Q: The target is an IS200/IS605 family transposase from Bacteroidota.

Target sequence: MPNTYVKLYVQAVFAVKYRNSLIRENFRKELFAVIGNLINETGCSTIIVNGVEDHVHCFFVLKTTLSLSEVMKSVKAKSSKWINENGFLEERFEWQRGFGGFSYNQSSIGKVYKYIENQEEHHKKQTFKDEYLQLLKKFEVNYDENYWFEDLISKESSSD

Starting minibinder: MRSFEIEFSADGETSTIYLELDIDDPEELKEDARFFLRQFPPPPELVLRADVEVISYDGEEEFKRAVEEALREFLRERRREIRAQ

The two are predicted to dock like this:
């Protein structure tokens, strides 16, 4: 029984203002460590922090007496200050206001951890899809983009 | 500042997405909601079978409708991806 406590497992995501790719590789891993420490300083328990050039995923146990919104506000304020004070960028760094959060049962921890650990791989696949769609537009400059899009939507609806 | 709680529920199991979005344009808020929704990996079986609803919100109904549209688009895309595996 002592090892079966139910806890509040939360993934929170926040993004660079305007989705600019300002989280450069030369400080990215240090930033994630800083964010993990900031989450711990609130009284929460960090499981993993990872991300890519324009957003961050945090997975942690939320202390039940804390507001998720207040934890994120504190973490974002202090991490942006840390970035700016260290002079990593020629411009002022800002997080976009707001965040998304998702709660998980204990049984989902391993899958969520793996998902966050592999964030660079996930975003390479998304970037490839975006580039592929741009290539299709360039090669199909004379086709009706709305018609192609409508055909895709109709196919998805009928497969329900 | 607007906030939304989105519940995925099936067979007595639930998962909740919380969004806090500070955007005054409904179309721009919809696109941000889509971005955040894609960052959370609900179990595929929950995505395929769940009833999904905005169960609570703070803000104007126009923005709730924008989130609902983002949610419908997200579910359509994600369900297609899961079924193609």
């Amino acid at each position: 029984m002592p090892n079966t406590y139910v806890k509040l497992y939360v993934q929170a995501v926040f993004a660079v203002k305007y989705r600019n790719s300002l989280i450069r590789e030369n400080f990215r891993k240090e930033l994630f460590a800083v964010i993990g420490n900031l989450i711990n300083e609130t009284g929460c328990s960090t499981i993993i922090v990872n991300g890519v050039e324009d957003h961050v995923h945090c997975f942690f146990v939320l202390k039940t007496t804390l507001s998720l919104s207040e934890v994120m506000k504190s973490v974002k304020a202090k991490s942006s200050k840390w970035i700016n004070e260290n002079g990593f960028l020629e411009e002022r760094f800002e997080w976009q206001r707001g965040f998304g959060g998702f709660s998980y049962n204990q049984s989902s921890i391993g899958k969520v951890y793996k998902y966050i650990e592999n964030q660079e791989e996930h975003h390479k696949k998304q970037t490839f899809k975006d580039e592929y769609l741009q290539l299709l537009k360039k090669f199909e400059v004379n086709y009706d983009e709305n018609y192609w899009f409508e055909d895709l939507i109709s196919k998805e609806s009928s497969s329900d | 500042m607007r906030s939304f709680e989105i519940e995925f529920s099936a067979d007595g199991e639930t998962s909740t997405i919380y969004l806090e979005l500070d955007i005054d344009d409904p179309e721009e808020l919809k696109e941000d909601a889509r971005f955040f929704l894609r960052q959370f990996p609900p179990p595929p079986e929950l995505v395929l079978r769940a009833d999904v609803e905005v169960i609570s919100y703070d803000g104007e109904e126009e923005f709730k409708r924008a989130v609902e549209e983002a949610l419908r688009e997200f579910l359509r895309e994600r369900r297609r991806e899961i079924r193609a595996q």

A: All structures and binding effects here come from computation rather than measurement.

Q: Binder Phe36, in the first helix, rests against target Val13, Phe99 and Gly100. Does Phe36→Trp undermine what the starting design does well?

A: Yes, it is predicted to undermine binding. No reliable bound arrangement emerges, perhaps because the larger ring cannot fit this space. The start remains the working design.

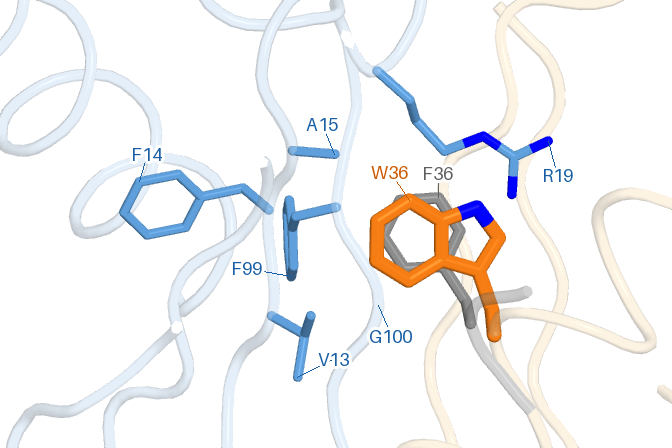
Phe36→Trp near target Val13, Phe99 and Gly100, with the old side chain gray, the new one orange and target residues blue. These views use one predicted model apiece and draw its polar contacts as dashes; the text goes by what most predictions agree on, which may be fewer bonds.

Q: Binder Glu20, in the second strand, hydrogen-bonds to target Ser69 and meets Phe99 through packing and backbone pairing. Would a Glu20→Lys candidate bind better or worse?

A: Neither; predicted binding is about the same, so Glu20 stays. Lysine keeps these contacts, suggesting that charge matters little here.

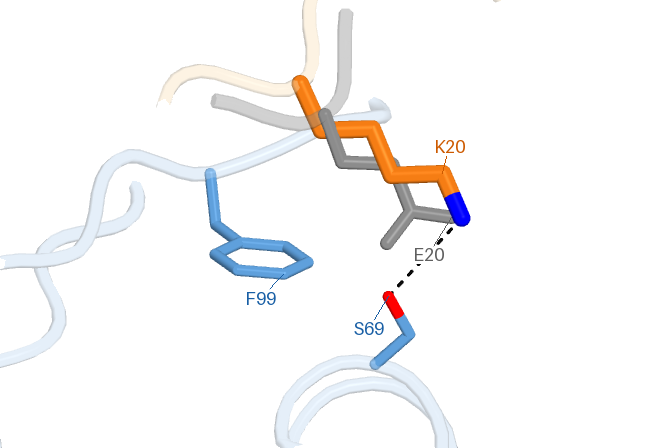
Glu20→Lys beside target Ser69 and Phe99.

Q: Binder Leu19, on that strand, only grazes target Phe99 and Gly100. Does Leu19→Tyr give the target a stronger partner?

A: No, a weaker one in the prediction, with no dependable placement on the target. Leucine may support the binder's own packing, which a bulky, more polar ring could disturb.

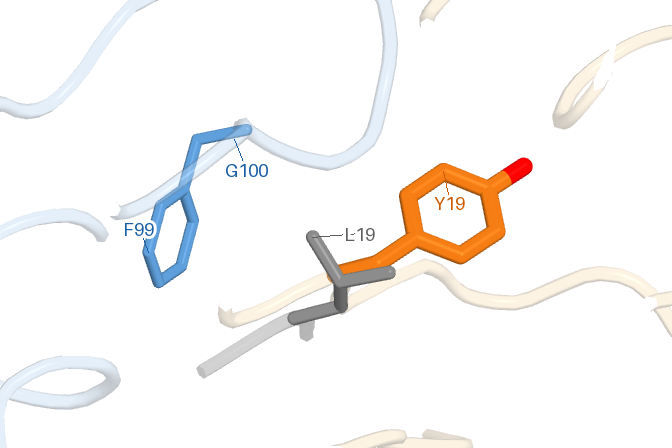
Leu19→Tyr beside target Phe99 and Gly100.

Q: Binder Ile17, also on that strand, leans on target Phe102. Does Ile17→Leu undermine the working design?

A: No, it builds on it, improving predicted binding, and is carried forward. Leucine still touches target Phe102, and binder Phe8 now joins it. The different branching probably lets both settle around the ring.

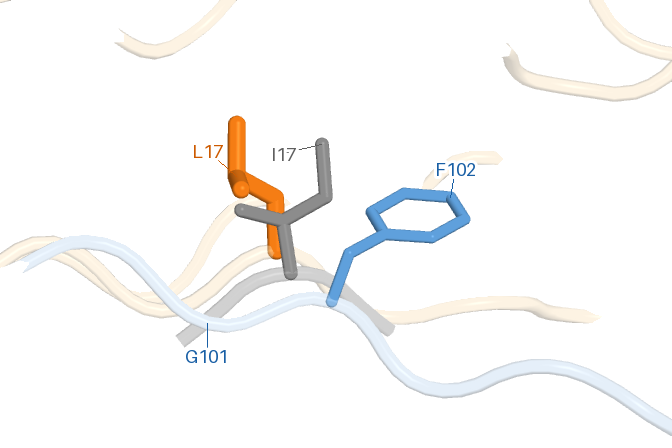
Ile17→Leu with target Gly101 and Phe102.

Q: Binder Phe35, in the first helix, contacts target Ala15, Arg19 and His55. If I order the Phe35→Trp candidate, should I expect better or worse binding?

A: Better; computed binding improves, and Trp35 joins the working design. It keeps those contacts and reaches target Val13, although binder Gln39 stops packing against target His57. The broader ring seems to cover this patch more fully.

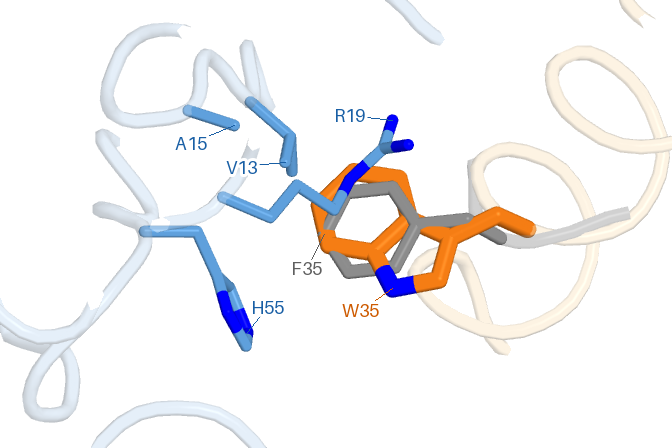
Phe35→Trp among target Val13, Ala15, Arg19 and His55.

Q: Binder Gln39, in the same helix, touches target Val13 and hydrogen-bonds to His55 and, through its backbone, Tyr115. Binder Leu19 has only glancing contacts. Do Leu19→Met and Gln39→Glu together make a stronger partner?

A: No, a far weaker one is predicted, and neither is kept. The complex is too uncertain to read contacts from. Glutamate may put a charge where a neutral amide fits, or methionine may upset internal packing; their effects cannot be separated.

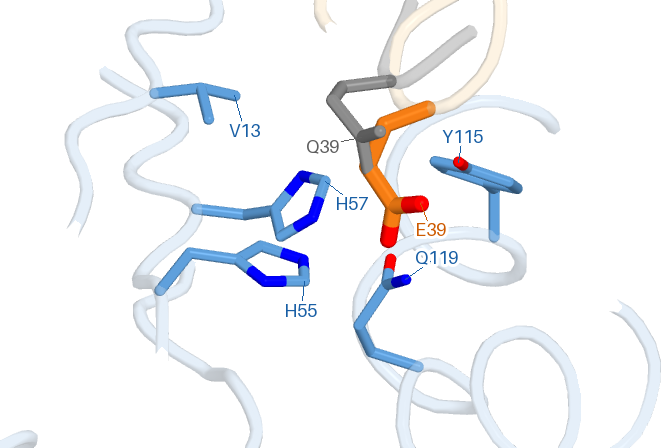
Gln39→Glu, laid onto the earlier design's pose, near target Val13, His55, His57 and Tyr115.

Q: Does Leu19→Arg alone undermine the working design, given how lightly that leucine brushes target Phe99 and Gly100?

A: Yes, severely, according to the prediction. Arginine lies against target Phe99 and hydrogen-bonds to its backbone, so the contacts do not explain the loss. As with tyrosine, the cost may lie within the binder's fold. Leu19 stays.

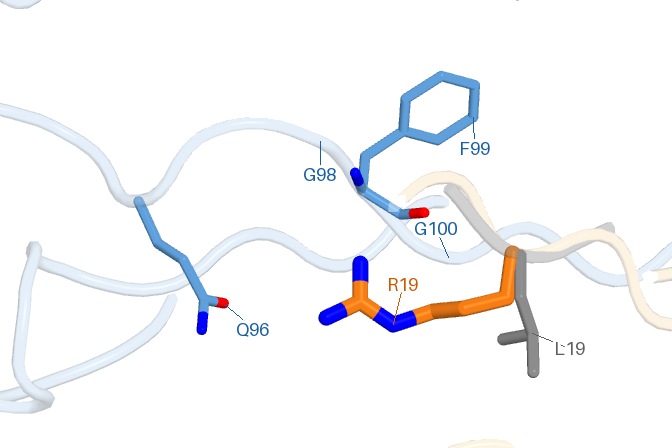
Leu19→Arg near target Gln96, Gly98, Phe99 and Gly100.

Q: Binder Arg38, in the first helix, scarcely reaches target Tyr115. Does the Arg38→Glu candidate bind better or worse?

A: Neither; modelled binding is about the same, and the mutation is set aside. Glutamate also just skims that tyrosine, so the position seems too peripheral for the charge reversal to matter.

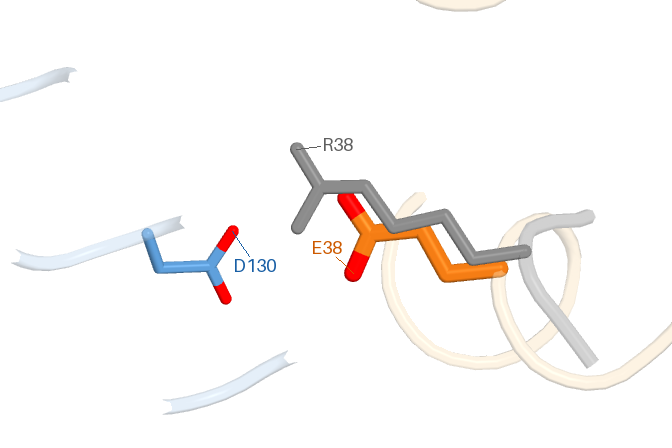
Arg38→Glu with target Asp130.

Q: Binder Phe40, in a loop, nestles among target Gln11, Val13, Gly100, Gly101 and Phe102. Does Phe40→Tyr give the target a stronger partner?

A: No, a much weaker one is expected, so Phe40 stays. Tyrosine keeps those neighbours and adds a hydrogen bond to the backbone of target Gly101. That bond may not repay the cost of taking a hydroxyl out of water and into a tight site.

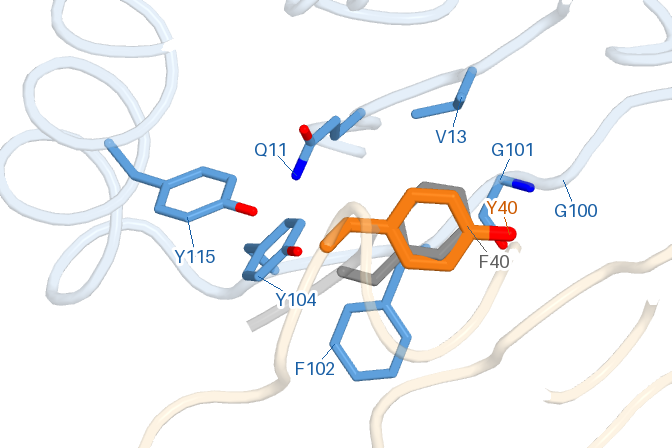
Phe40→Tyr among target Gln11, Val13, Gly100, Gly101 and Phe102.

Q: Binder Leu17 sits against target Phe102. Does Leu17→Met undermine that fit?

A: No, predicted binding keeps pace, and the working design retains leucine. Methionine touches the same ring, probably offering a comparable nonpolar surface.

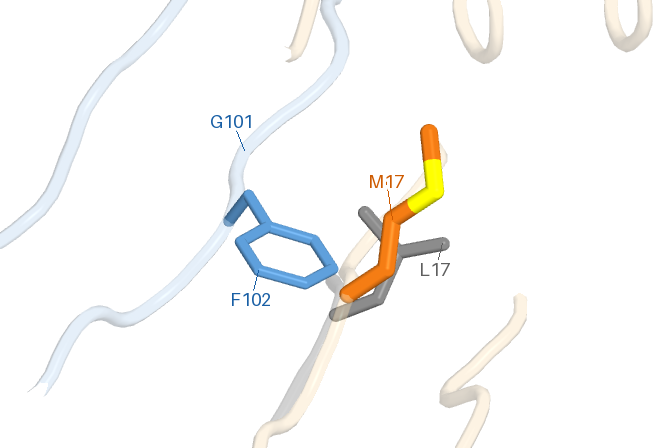
Leu17→Met with target Gly101 and Phe102.

Q: Binder Pro44, in the second helix, makes no lasting contact with the target. Would a Pro44→Glu candidate bind better or worse?

A: Better; predicted binding improves, and Glu44 is carried forward. It makes no lasting contact either, so the interface offers no explanation. An effect on the helix or the preceding loop is possible.

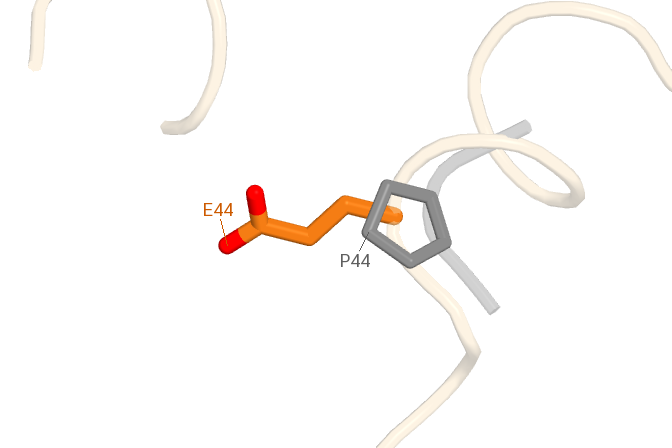
Pro44→Glu, with no target residue close enough to be drawn.

Q: Binder Asp22, in a loop, packs against target Arg97 and forms a salt bridge with it, while binder Glu20 meets target Ser69 and Phe99. Do Glu20→Lys and Asp22→Phe make a stronger partner?

A: No, the prediction is a far weaker one, with no trustworthy bound structure, and both are dropped. Glu20→Lys alone is tolerated in the starting design, so suspicion falls on losing aspartate's salt bridge. Removing both acids near target Arg97 could also matter.

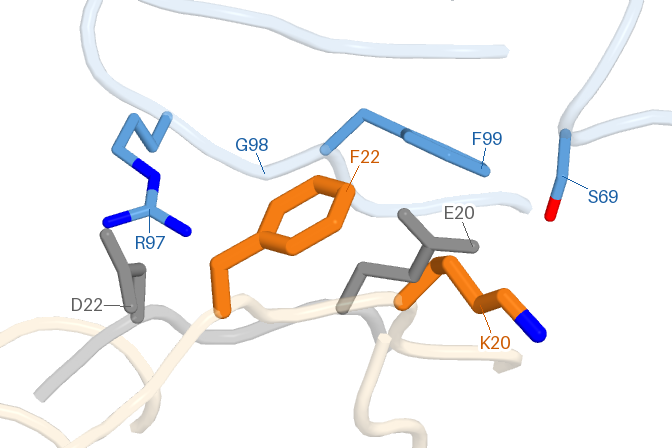
Glu20→Lys and Asp22→Phe near target Ser69, Arg97 and Phe99.

Q: Binder Tyr18 touches target Leu68 and Gly101, pairing backbones with the latter. Binder Arg38 now lies near target Lys129, another positive charge. Do Tyr18→Gln and Arg38→Phe undermine the working design?

A: No, this candidate keeps pace in the prediction, though neither mutation is adopted. Glutamine keeps the backbone bond and packs against target Phe99 instead, while phenylalanine grazes target Tyr115. Backbone pairing may be what counts at binder position 18, although opposing effects could be cancelling.

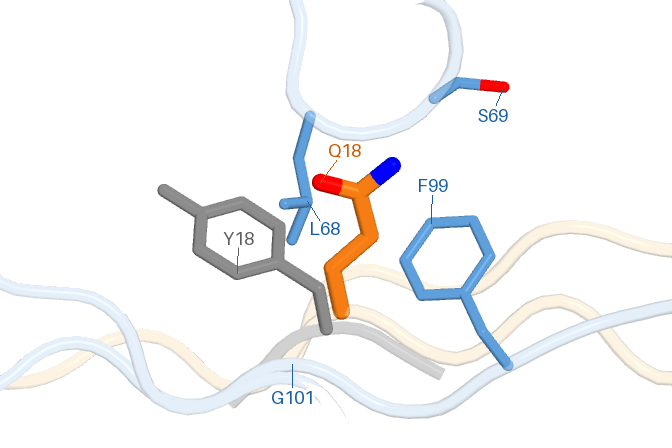
Tyr18→Gln near target Leu68, Ser69, Phe99 and Gly101.

Q: Binder Trp35 covers target Val13, Ala15, Arg19 and His55. I'm weighing an order for Trp35→Glu: does it bind better or worse?

A: Worse; computed binding drops sharply, so Trp35 stays. Glutamate holds no steady contact and the binder shifts. Binder Asp32 loses its salt bridge to target Arg19 and hydrogen bond to target Gln96, and binder Gln39 leaves target Val13, while binder Glu20 picks up target Gly98. A small, charged side chain apparently cannot replace the broad ring, even with an arginine nearby.

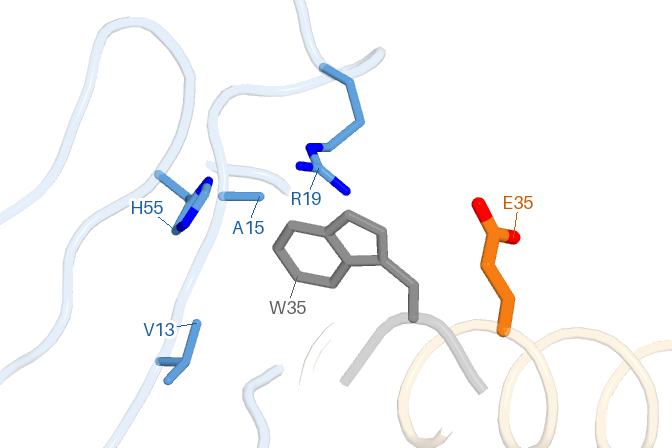
Trp35→Glu with target Val13, Ala15, Arg19 and His55.

Q: Binder Pro42, in a loop, has no consistent target contact, and binder Arg38 remains near target Lys129. Do Arg38→Gly and Pro42→Ile give the target a stronger partner?

A: Yes, a far stronger one is predicted, and it becomes the working design. Isoleucine reaches target Phe102 and glycine brushes target Tyr115, although binder Asp32 loses its links to target Arg19 and Gln96. Added nonpolar packing, relief of charge repulsion and a freer backbone could all contribute; no candidate isolates either mutation.

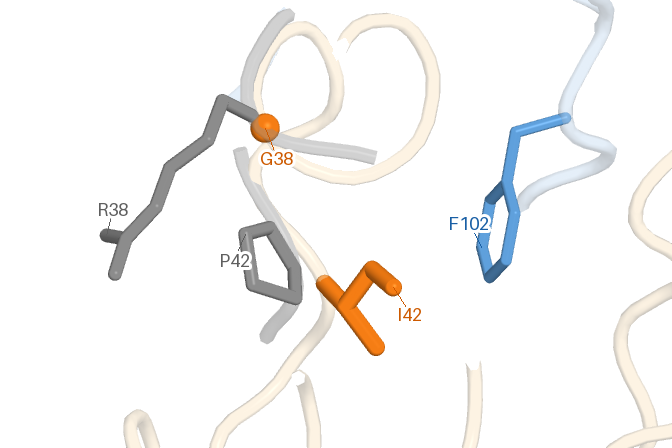
Arg38→Gly and Pro42→Ile with target Phe102.

Q: Which candidate ranks highest overall?

A: The one carrying Ile17→Leu, Phe35→Trp, Arg38→Gly, Pro42→Ile and Pro44→Glu, which is predicted to bind far better than the start, with a confidently modelled interface.

Its sequence: MRSFEIEFSADGETSTLYLELDIDDPEELKEDARWFLGQFPIPEELVLRADVEVISYDGEEEFKRAVEEALREFLRERRREIRAQ

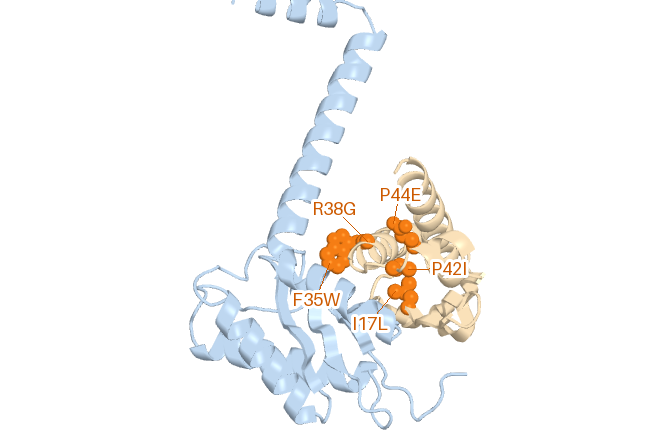
The whole final complex, with the target pale blue, the binder pale orange and side chains that differ from the start as orange spheres.

Q: What does this target want from a binder?

A: The predictions favor a strand that pairs with the target's backbone, joining binder Thr16, Tyr18 and Glu20 to target Ser103, Gly101 and Phe99. They also favor nonpolar side chains around target Phe102: binder Phe8, Phe40, Ile42, and leucine or methionine at 17. Around target Val13, the preferred binder set is a broad tryptophan at 35, phenylalanines at 36 and 40, and probably a neutral glutamine at 39. Binder Asp22 appears worth keeping opposite target Arg97, and binder Leu19 and Glu44 are favored despite little or no target contact.

On the binder, charge reversals at 20 and 38 look tolerable by themselves. The predictions argue against a larger ring at 36, a hydroxyl on the ring at 40, an acid at 35, and tyrosine or arginine at 19, even where the replacement adds a hydrogen bond.